# Fitting an antibody to PRTRC system protein B

This site on PRTRC system protein B, from Betaproteobacteria, poses a mixed chemical problem. A binder must cover hydrophobic side chains from a strand and a helix while accommodating the charges and exposed backbone around them.

Target sequence: MDGDLLLWWVPPAKRHIVFRAPELGAPERGEVVPHPGLVFAASSRVWKVWAVKGRSRPALQTPLFQSPYFNVWEGGDICRGNVQVPEGTATEKIDAWNAAFLGSFFTHPNSQGKLVRYRGGAYPFWRDMLDGKFKKFPERVLIDAKTTLGKLLGMGAQDDD

Starting antibody Fv: VH: EVQLVQSGAEVKKPGESLKISCKGSGYSDNFHVIGWVRQMPGEGLEWLGIIDAYDSDTKYSPSFQGQVTISVDKSINTAYLHWSSLKASDTAMYFCARIAVAYDPNGHLTPVLDPWGQGTLVTVSS VL: EIQMTQSPSTLSASVGDRVTITCRASQSISNSLAWYQQKPGKAPKLLIYKATNLGSGVPSRFSASGSGTEFTLTISGLQPDDFATYYCQQLTLSSAAFGQGTKVEIK

Modelled complex:
């Protein structure tokens, strides 16, 4: 990890999300839905996200889970597309980084592996989320990223992460 | 509250072996990654290395590679610093510290050394 | 190999003074820097993490700035409890380096 990397945690909350994926029942569909806790990393060259379970601040041993969102690759890399990201990685920019991600139009799951552990995969899951089926994010659907916050911070980092 | 308690002071002769300990106490997330720091008499702090208790992965400062061994017994939440053959130049105060995650109000996070053990004075003289 | 250089090595000051301690890195470390306070016979205590952020329970008279290669710790309105030695530290989980320390003494 380079030294300008900004790392932050966002607790679970209900947030607005918009999809442009007709498989979800309309060409464009937005709703306020429950979100899991999230850990982000951002720099001039990095924009990644993982999910965490529970409401407590993550510790070094806290397991990281694969992001459940469309537009995110299995290694956590957020696909930028045409999204404008904030300049710089000062702590004051965290809200702008969050707005850039959560204000994106989500279009498709990544092309490799499962996004969530749910019957029928990512499209039925997010359709049910948008339909209001869940009062809180169903953390059981999260796929283990086989790493921890401590590994992310470089305690046991590998080049192939 | 997480606490690190180190073993007591040691007086040794050159050539003897020594293993000092750093025992963690507290609750569910205490004692994961432990760093070791040396402070020679009247001098500053020197980093020795770290150990991840989960997988015993160890990283040494280049200056100390091969001079000491860092180990852990995770069943009793205890890290160790071990010399097979002490030298007079090993006389120093040795601290352990837990690497933890610190947060600001915006959720910004970074690793820090907190808490620290009370220190173990090692004296090596003939 | 990153080396951290502090200045001054020793600083004499009175209660109420504003004091500034400087730490320089031999190469850019962005903001991967912490400050510690150590009193004689005691373990160091975390003051500042990631160059500018106050540690838990640290009084607001402590502040810090910098990124890249040059960093400062400032104590505004020095108190009796602040007479101690201060260390900067570059910390990643794969490497760490301490400055040589700055002793703040009562005048």
């Amino acid at each position: 990890m380079d030294g300008d990397l900004l790392l932050w945690w966002v607790p679970p909350a209900k947030r607005h999300i918009v999809f442009r994926a007709p498989e979800l029942g309309a060409p464009e569909r937005g709703e306020v839905v429950p979100h899991p806790g999230l850990v982000f990393a951002a720099s001039s060259r990095v924009w990644k996200v993982w999910a965490v379970k529970g409401r407590s601040r993550p510790a070094l041993q806290t397991p990281l889970f694969q992001s459940p969102y469309f537009n995110v690759w299995e290694g956590g890399d957020i696909c930028r597309g045409n999204v404008q990201v904030p300049e710089g990685t000062a702590t004051e920019k965290i809200d702008a980084w969050n707005a850039a991600f959560l204000g994106s139009f989500f279009t498709h799951p990544n092309s490799q592996g499962k996004l969530v552990r749910y019957r029928g995969g990512a499209y039925p899951f997010w359709r049910d989320m948008l339909d209001g089926k869940f009062k809180k994010f169903p953390e059981r659907v999260l796929i283990d990223a086989k790493t921890t916050l401590g590994k992310l911070l470089g305690m046991g980092a590998q080049d192939d992460d | 509250e997480v606490q690190l308690v180190q073993s007591g002071a040691e007086v040794k002769k050159p050539g003897e072996s020594l293993k000092i300990s750093c025992k963690g106490s507290g609750y569910s997330d205490n004692f994961h990654v432990i760093g070791w720091v040396r402070q020679m008499p009247g001098e500053g702090l020197e980093w020795l290395g770290i150990i991840d208790a989960y997988d015993s992965d160890t990283k040494y400062s280049p200056s100390f590679q091969g001079q000491v061994t860092i180990s852990v017994d995770k069943s009793i939440n205890t890290a160790y610093l071990h010399w097979s053959s002490l030298k007079a130049s090993d006389t120093a105060m040795y601290f352990c510290a837990r690497i933890a995650v610190a947060y600001d109000p915006n959720g910004h996070l970074t690793p820090v050394l907190d808490p620290w053990g009370q220190g173990t004075l090692v004296t090596v003289s003939s | 190999e990153i080396q951290m250089t502090q200045s001054p090595s020793t600083l004499s000051a009175s209660v109420g003074d504003r004091v500034t301690i400087t730490c320089r890195a031999s190469q850019s470390i962005s903001n991967s820097l912490a400050w510690y306070q150590q009193k004689p016979g005691k373990a160091p205590k975390l003051l500042i993490y990631k160059a500018t952020n106050l540690g838990s329970g640290v009084p607001s008279r402590f502040s810090a700035s910098g990124s890249g290669t040059e960093f400062t710790l400032t104590i505004s309105g020095l108190q009796p409890d602040d007479f101690a030695t201060y260390y900067c530290q570059q910390l990643t989980l794969s490497s760490a380096a301490f400055g040589q320390g700055t002793k703040v003494e009562i005048k």

Binder residues carry HC (heavy chain) or LC (light chain), and unprefixed residues belong to the target. Numbering is sequential along each chain. All structures and outcomes here come from computation, not from experiment.

Initially, HC CDR3 lies against L7 to W9 and reaches R57 to L60, HC CDR2 meets K151 and M155, and the light chain contacts G3 to L5 and L153 to M155. Each trial alters the template, the best design so far, and is compared with it.

## The rim and the loop around M155

In trial 1, HC D29N with LC N53Q is predicted to leave binding about the same. HC D29 only grazes A59 and Q61, and neither its replacement nor either residue at LC 53 holds a steady contact, so there seems little to gain or lose.

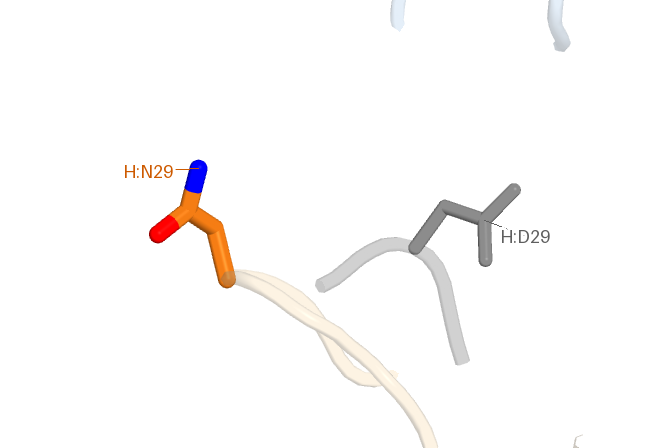
HC D29N, with the old binder overlaid on the new pose, old side chain gray and new orange; target residues, blue in other close-ups, are too distant to draw. Here and below, any dashes link polar atoms that lie close in one sampled model; the description keeps to bonds found in a majority of the models.

Trial 2, HC D57V with LC L93G, gives what is expected to be a better binder. Valine packs against G156, which aspartate only brushed, while glycine gives up most of leucine's contact with L153 to M155. This loop may prefer a nonpolar neighbour, more room, or both. The pair enters the template.

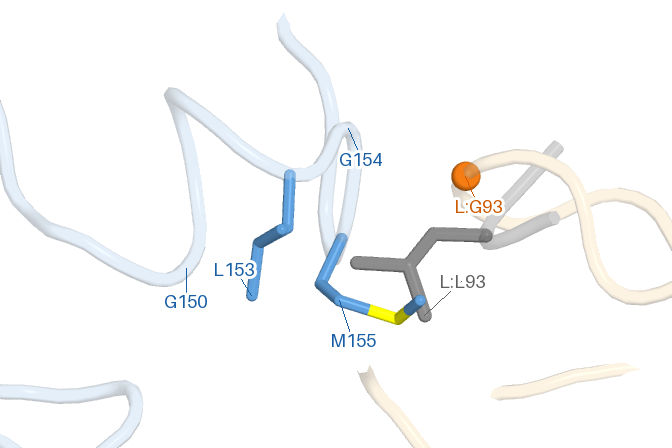
LC L93G beside G150, L153, G154 and M155.

For trial 3, HC D52K with HC D104E, the predicted outcome is a large loss. Lysine loosens the packing against G156, and glutamate loses a faint contact with R57. Because HC D52 pairs with K151 in the starting design, a positive charge may be unwelcome here.

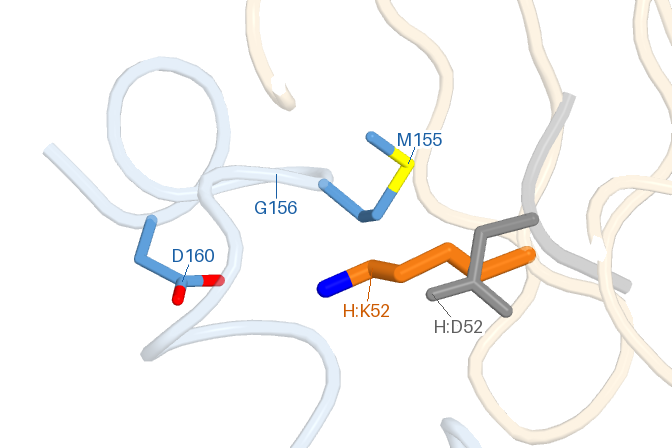
HC D52K near M155, G156 and D160.

## The strand and its surroundings

Under trial 4's HC Y103W and LC S30Y, modelled binding is strongly disfavoured. In the template, HC Y103 lies against W9, R57 and P58 and hydrogen-bonds to the P58 backbone, while LC S30 touches D4. Either larger side chain might crowd its site, but the variant cannot be placed reliably enough to tell.

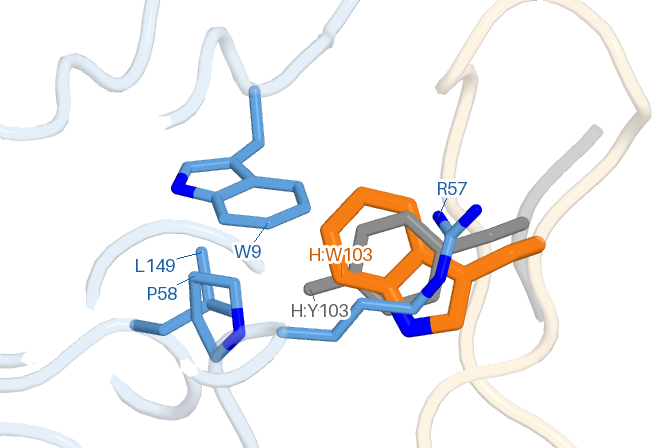
HC Y103W with W9, R57, P58 and L149.

Trial 5, HC I99L with HC L109F, yields a worse predicted binder. HC 99 still contacts L60 and M155. Phenylalanine keeps the backbone bond to L7 and leucine's hydrophobic partners, and adds W9 and V39. Apart from a lost hydrogen bond between HC D29 and Q61, the contacts offer little explanation.

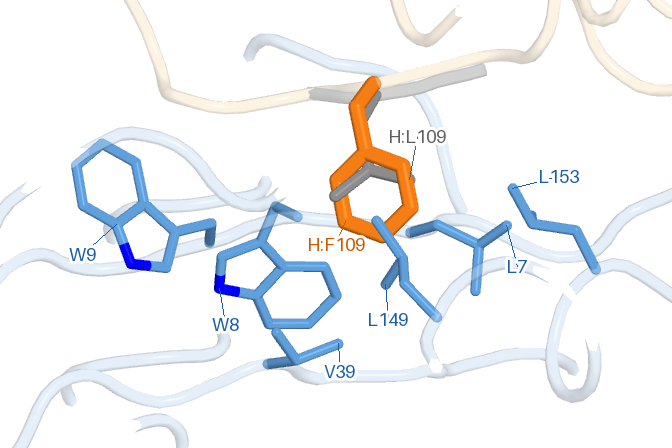
HC L109F among L7, W8, W9, V39, L149 and L153.

The computed outcome of trial 6, HC G107N, HC H108S and HC L109F, is an improvement. Asparagine keeps glycine's backbone bond to W9, packs against that residue and hydrogen-bonds to R57. Serine trades histidine's packing against L6, T91 and I94 for a bond to the L7 backbone, and phenylalanine again reaches V39. All three are carried forward. Since HC L109F also appears in a loss, its value may depend on its companions.

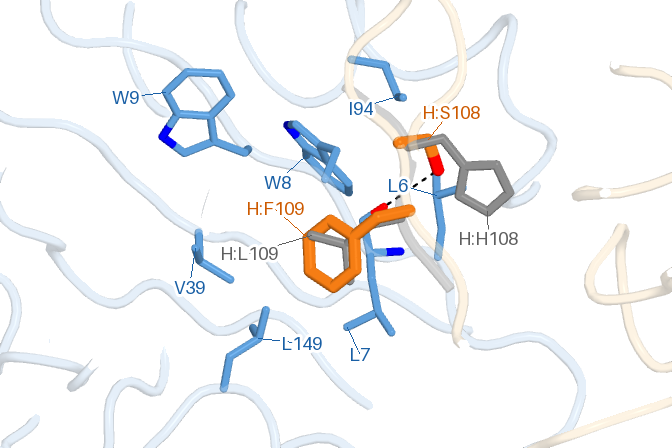
HC L109F and HC H108S beside L6 to W9, V39, I94 and L149.

With trial 7's HC V33I, HC N107Y and LC S28R, predicted binding is essentially unaffected. Isoleucine keeps valine's partners, L60 and M155, and arginine only skims G3. Tyrosine exchanges the R57 hydrogen bond for packing against P11 and R57, perhaps an even trade. The template stands.

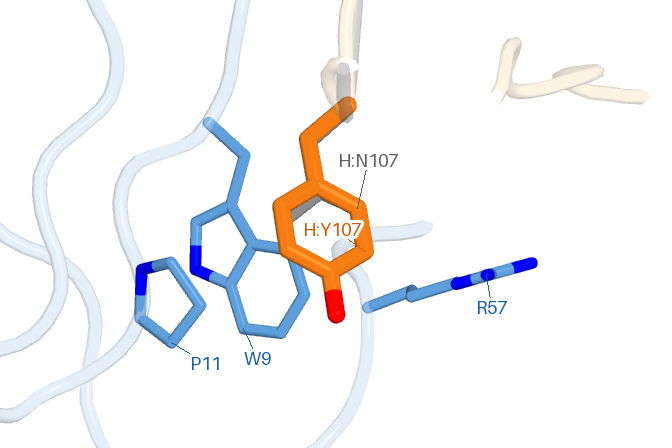
HC N107Y with W9, P11 and R57.

## LC CDR3 and neighbouring loops

Trial 8, HC V33P, HC Y103R and LC G93R, is expected to give a much worse binder. Proline loses M155, and LC R93 lacks the backbone bond that glycine now makes to L153. HC R103 gives up P58 and puts a positive charge beside R57. Repulsion is plausible, though any of the three could contribute.

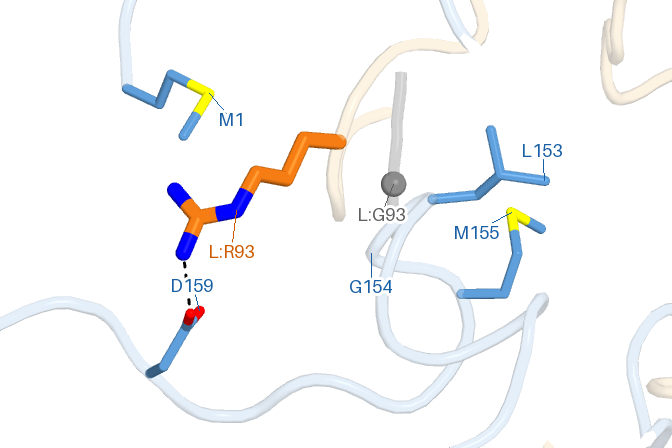
LC G93R near M1, L153 to M155 and D159.

For trial 9, HC D104N, LC T92M and LC G93R, the prediction is a loss. HC 104 keeps its backbone bond to R57, and methionine gains packing against L5. Arginine lies against M1, again without the L153 bond. That recurring loss suggests glycine suits this close backbone approach.

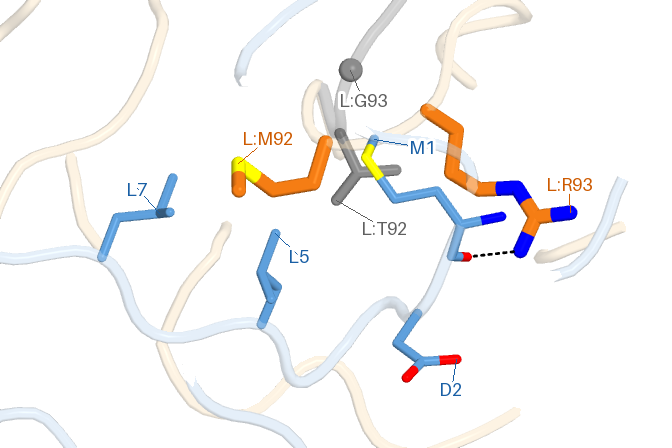
LC G93R and LC T92M with M1, D2, L5 and L7, the old binder overlaid on the new pose.

Under HC K59I and LC S94V in trial 10, the modelled interaction hardly changes. Both original residues make only glancing contact, whereas isoleucine packs against G156 and valine against G154. Extra hydrophobic contact with these glycines appears to buy little, and neither substitution is kept.

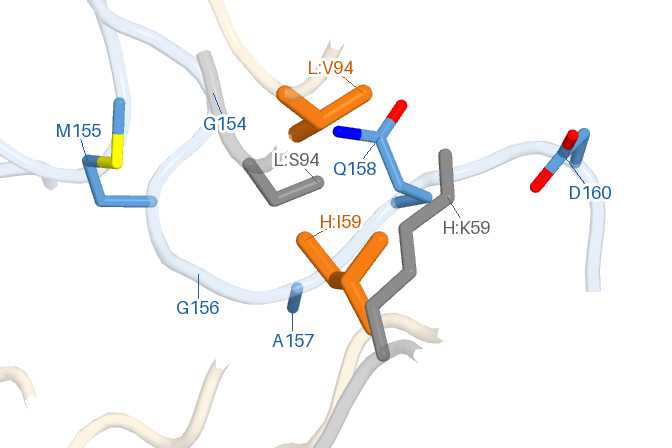
HC K59I and LC S94V along G154 to Q158 and D160.

## The hydrophobic patch and the target's N-terminus

Trial 11, HC F109R with HC P111L, makes a worse predicted binder. Arginine retains the L7 backbone bond but loses W8, V39 and L149, while leucine only brushes M155, where proline packed. Placing a charge among hydrophobic side chains is the likelier cost.

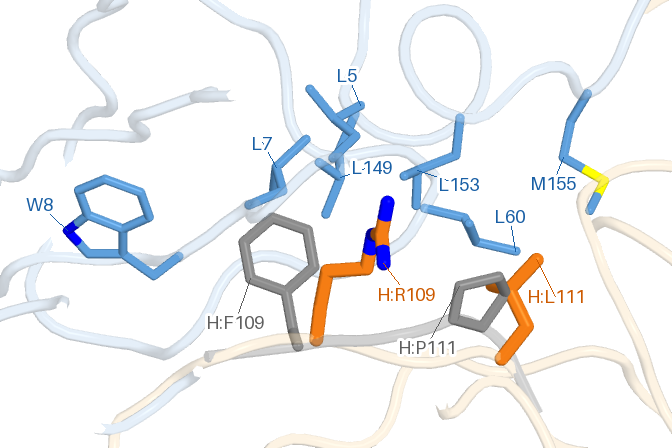
HC F109R and HC P111L among L7, W8, L60, L149, L153 and M155.

In trial 12, the computed outcome of HC Y103H, HC P111A and LC T92N is no clear change. Histidine preserves tyrosine's packing against R57 and its bond to the P58 backbone, suggesting that a smaller polar ring can serve. Alanine loosens contact with M155, while asparagine gains M1. The template is unchanged.

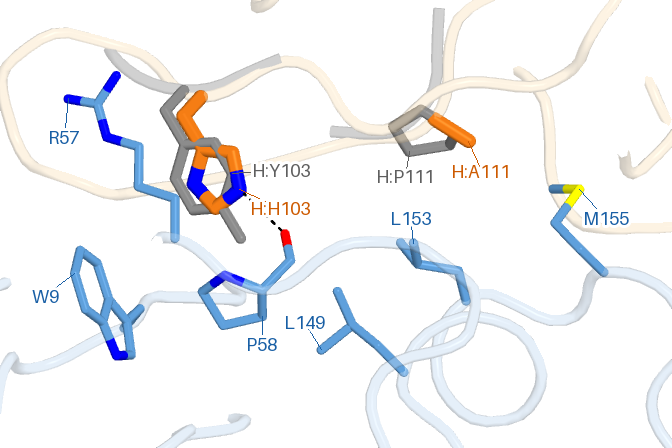
HC Y103H and HC P111A with W9, R57, P58, L149, L153 and M155.

With HC P111L and LC S32N in trial 13, binding is predicted to be favoured. Leucine now packs against L153 as well as proline's partner, M155. Asparagine hydrogen-bonds to the backbone of G3 and L5, where the shorter serine only grazed L5. Both enter the template, and either could explain the gain. The result also strengthens the case against HC F109R in trial 11.

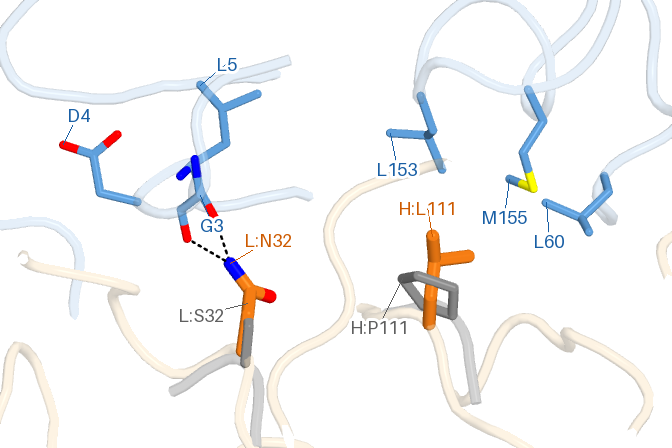
HC P111L and LC S32N with G3 to L5, L60, L153 and M155.

Trial 14, HC F109K with LC S30E, is expected to bind far worse. In the template, phenylalanine sits among L7, W8, V39 and L149, and serine touches D4 and bonds to T89. No reliable pose emerges, so a buried lysine and repulsion between glutamate and D4 remain conjectures.

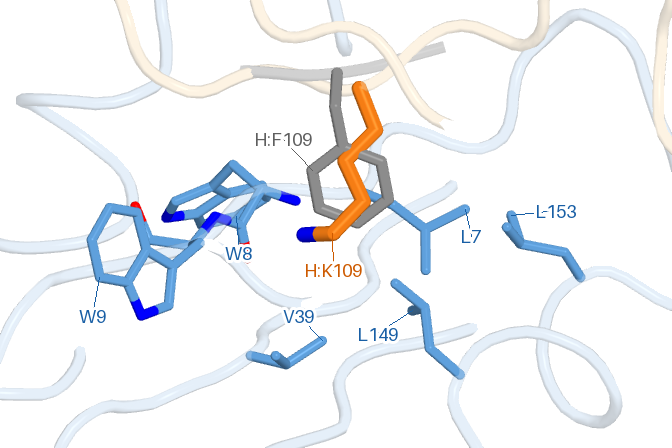
HC F109K among L7 to W9, V39, L149 and L153.

## The loop at R57 and P58

For trial 15, HC I99F with HC Y103E, the modelled outcome is a large loss. Phenylalanine keeps isoleucine's contact with M155, but glutamate holds none of tyrosine's partners. A charge opposite to that of R57 apparently cannot replace the ring and its hydrogen bond, although added bulk at HC 99 may also matter.

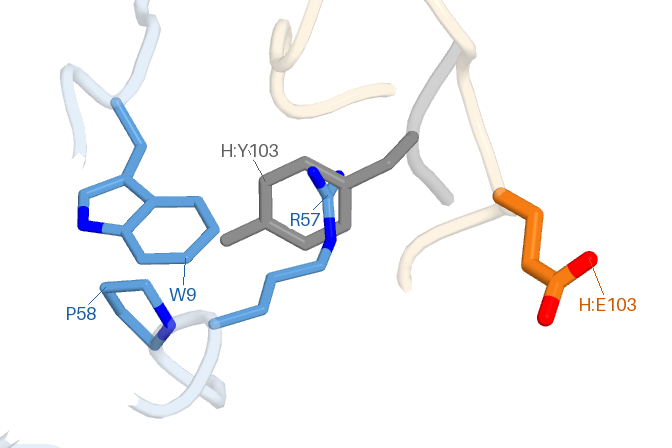
HC Y103E near W9, R57 and P58.

Under trial 16's HC D52Y and HC Y103N, predicted binding is strongly disfavoured. HC Y52 keeps G156 and adds bonds to the backbone of G150 and M155, but HC D55 and HC K59 lose their bonds to the nearby backbone. Asparagine lets go of R57 and P58, again suggesting that HC 103 needs a ring.

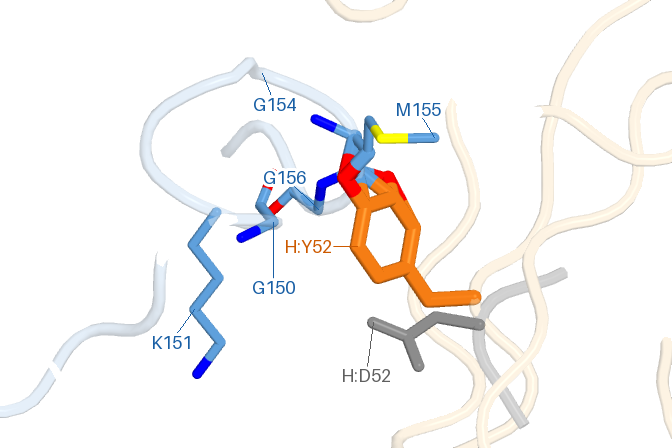
HC D52Y beside G150, K151, G154, M155 and G156.

## The whole interface

The best design is the template from trial 13, predicted to bind far better than the start. It carries HC D57V, HC G107N, HC H108S, HC L109F, HC P111L, LC S32N and LC L93G.

Final sequence: VH: EVQLVQSGAEVKKPGESLKISCKGSGYSDNFHVIGWVRQMPGEGLEWLGIIDAYDSVTKYSPSFQGQVTISVDKSINTAYLHWSSLKASDTAMYFCARIAVAYDPNNSFTLVLDPWGQGTLVTVSS VL: EIQMTQSPSTLSASVGDRVTITCRASQSISNNLAWYQQKPGKAPKLLIYKATNLGSGVPSRFSASGSGTEFTLTISGLQPDDFATYYCQQLTGSSAAFGQGTKVEIK

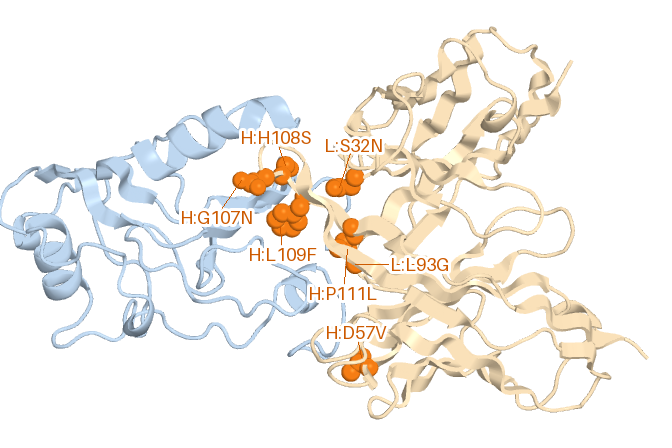
The final complex, with the target pale blue, the binder pale orange and side chains that differ from the start as orange spheres.

Because substitutions always come in groups here, each position's preference is an inference. The predictions favour an HC CDR3 that bonds to the backbone of L7 and W9, with asparagine and serine at HC 107 and HC 108 and hydrophobic side chains at HC 109 and HC 111. At HC 103, they favour a ring that can lie against R57 and bond to the P58 backbone, as tyrosine and histidine do. Around this core, they favour valine at HC 57, an amide at LC 32 to reach the N-terminal backbone, and glycine at LC 93.

They disfavour designs with positive charge at HC 109 or LC 93, a bulky or acidic residue at LC 30, or tryptophan, arginine, glutamate or asparagine at HC 103. They also support keeping HC D52 and HC I99, whose replacements appear only in designs predicted to bind worse.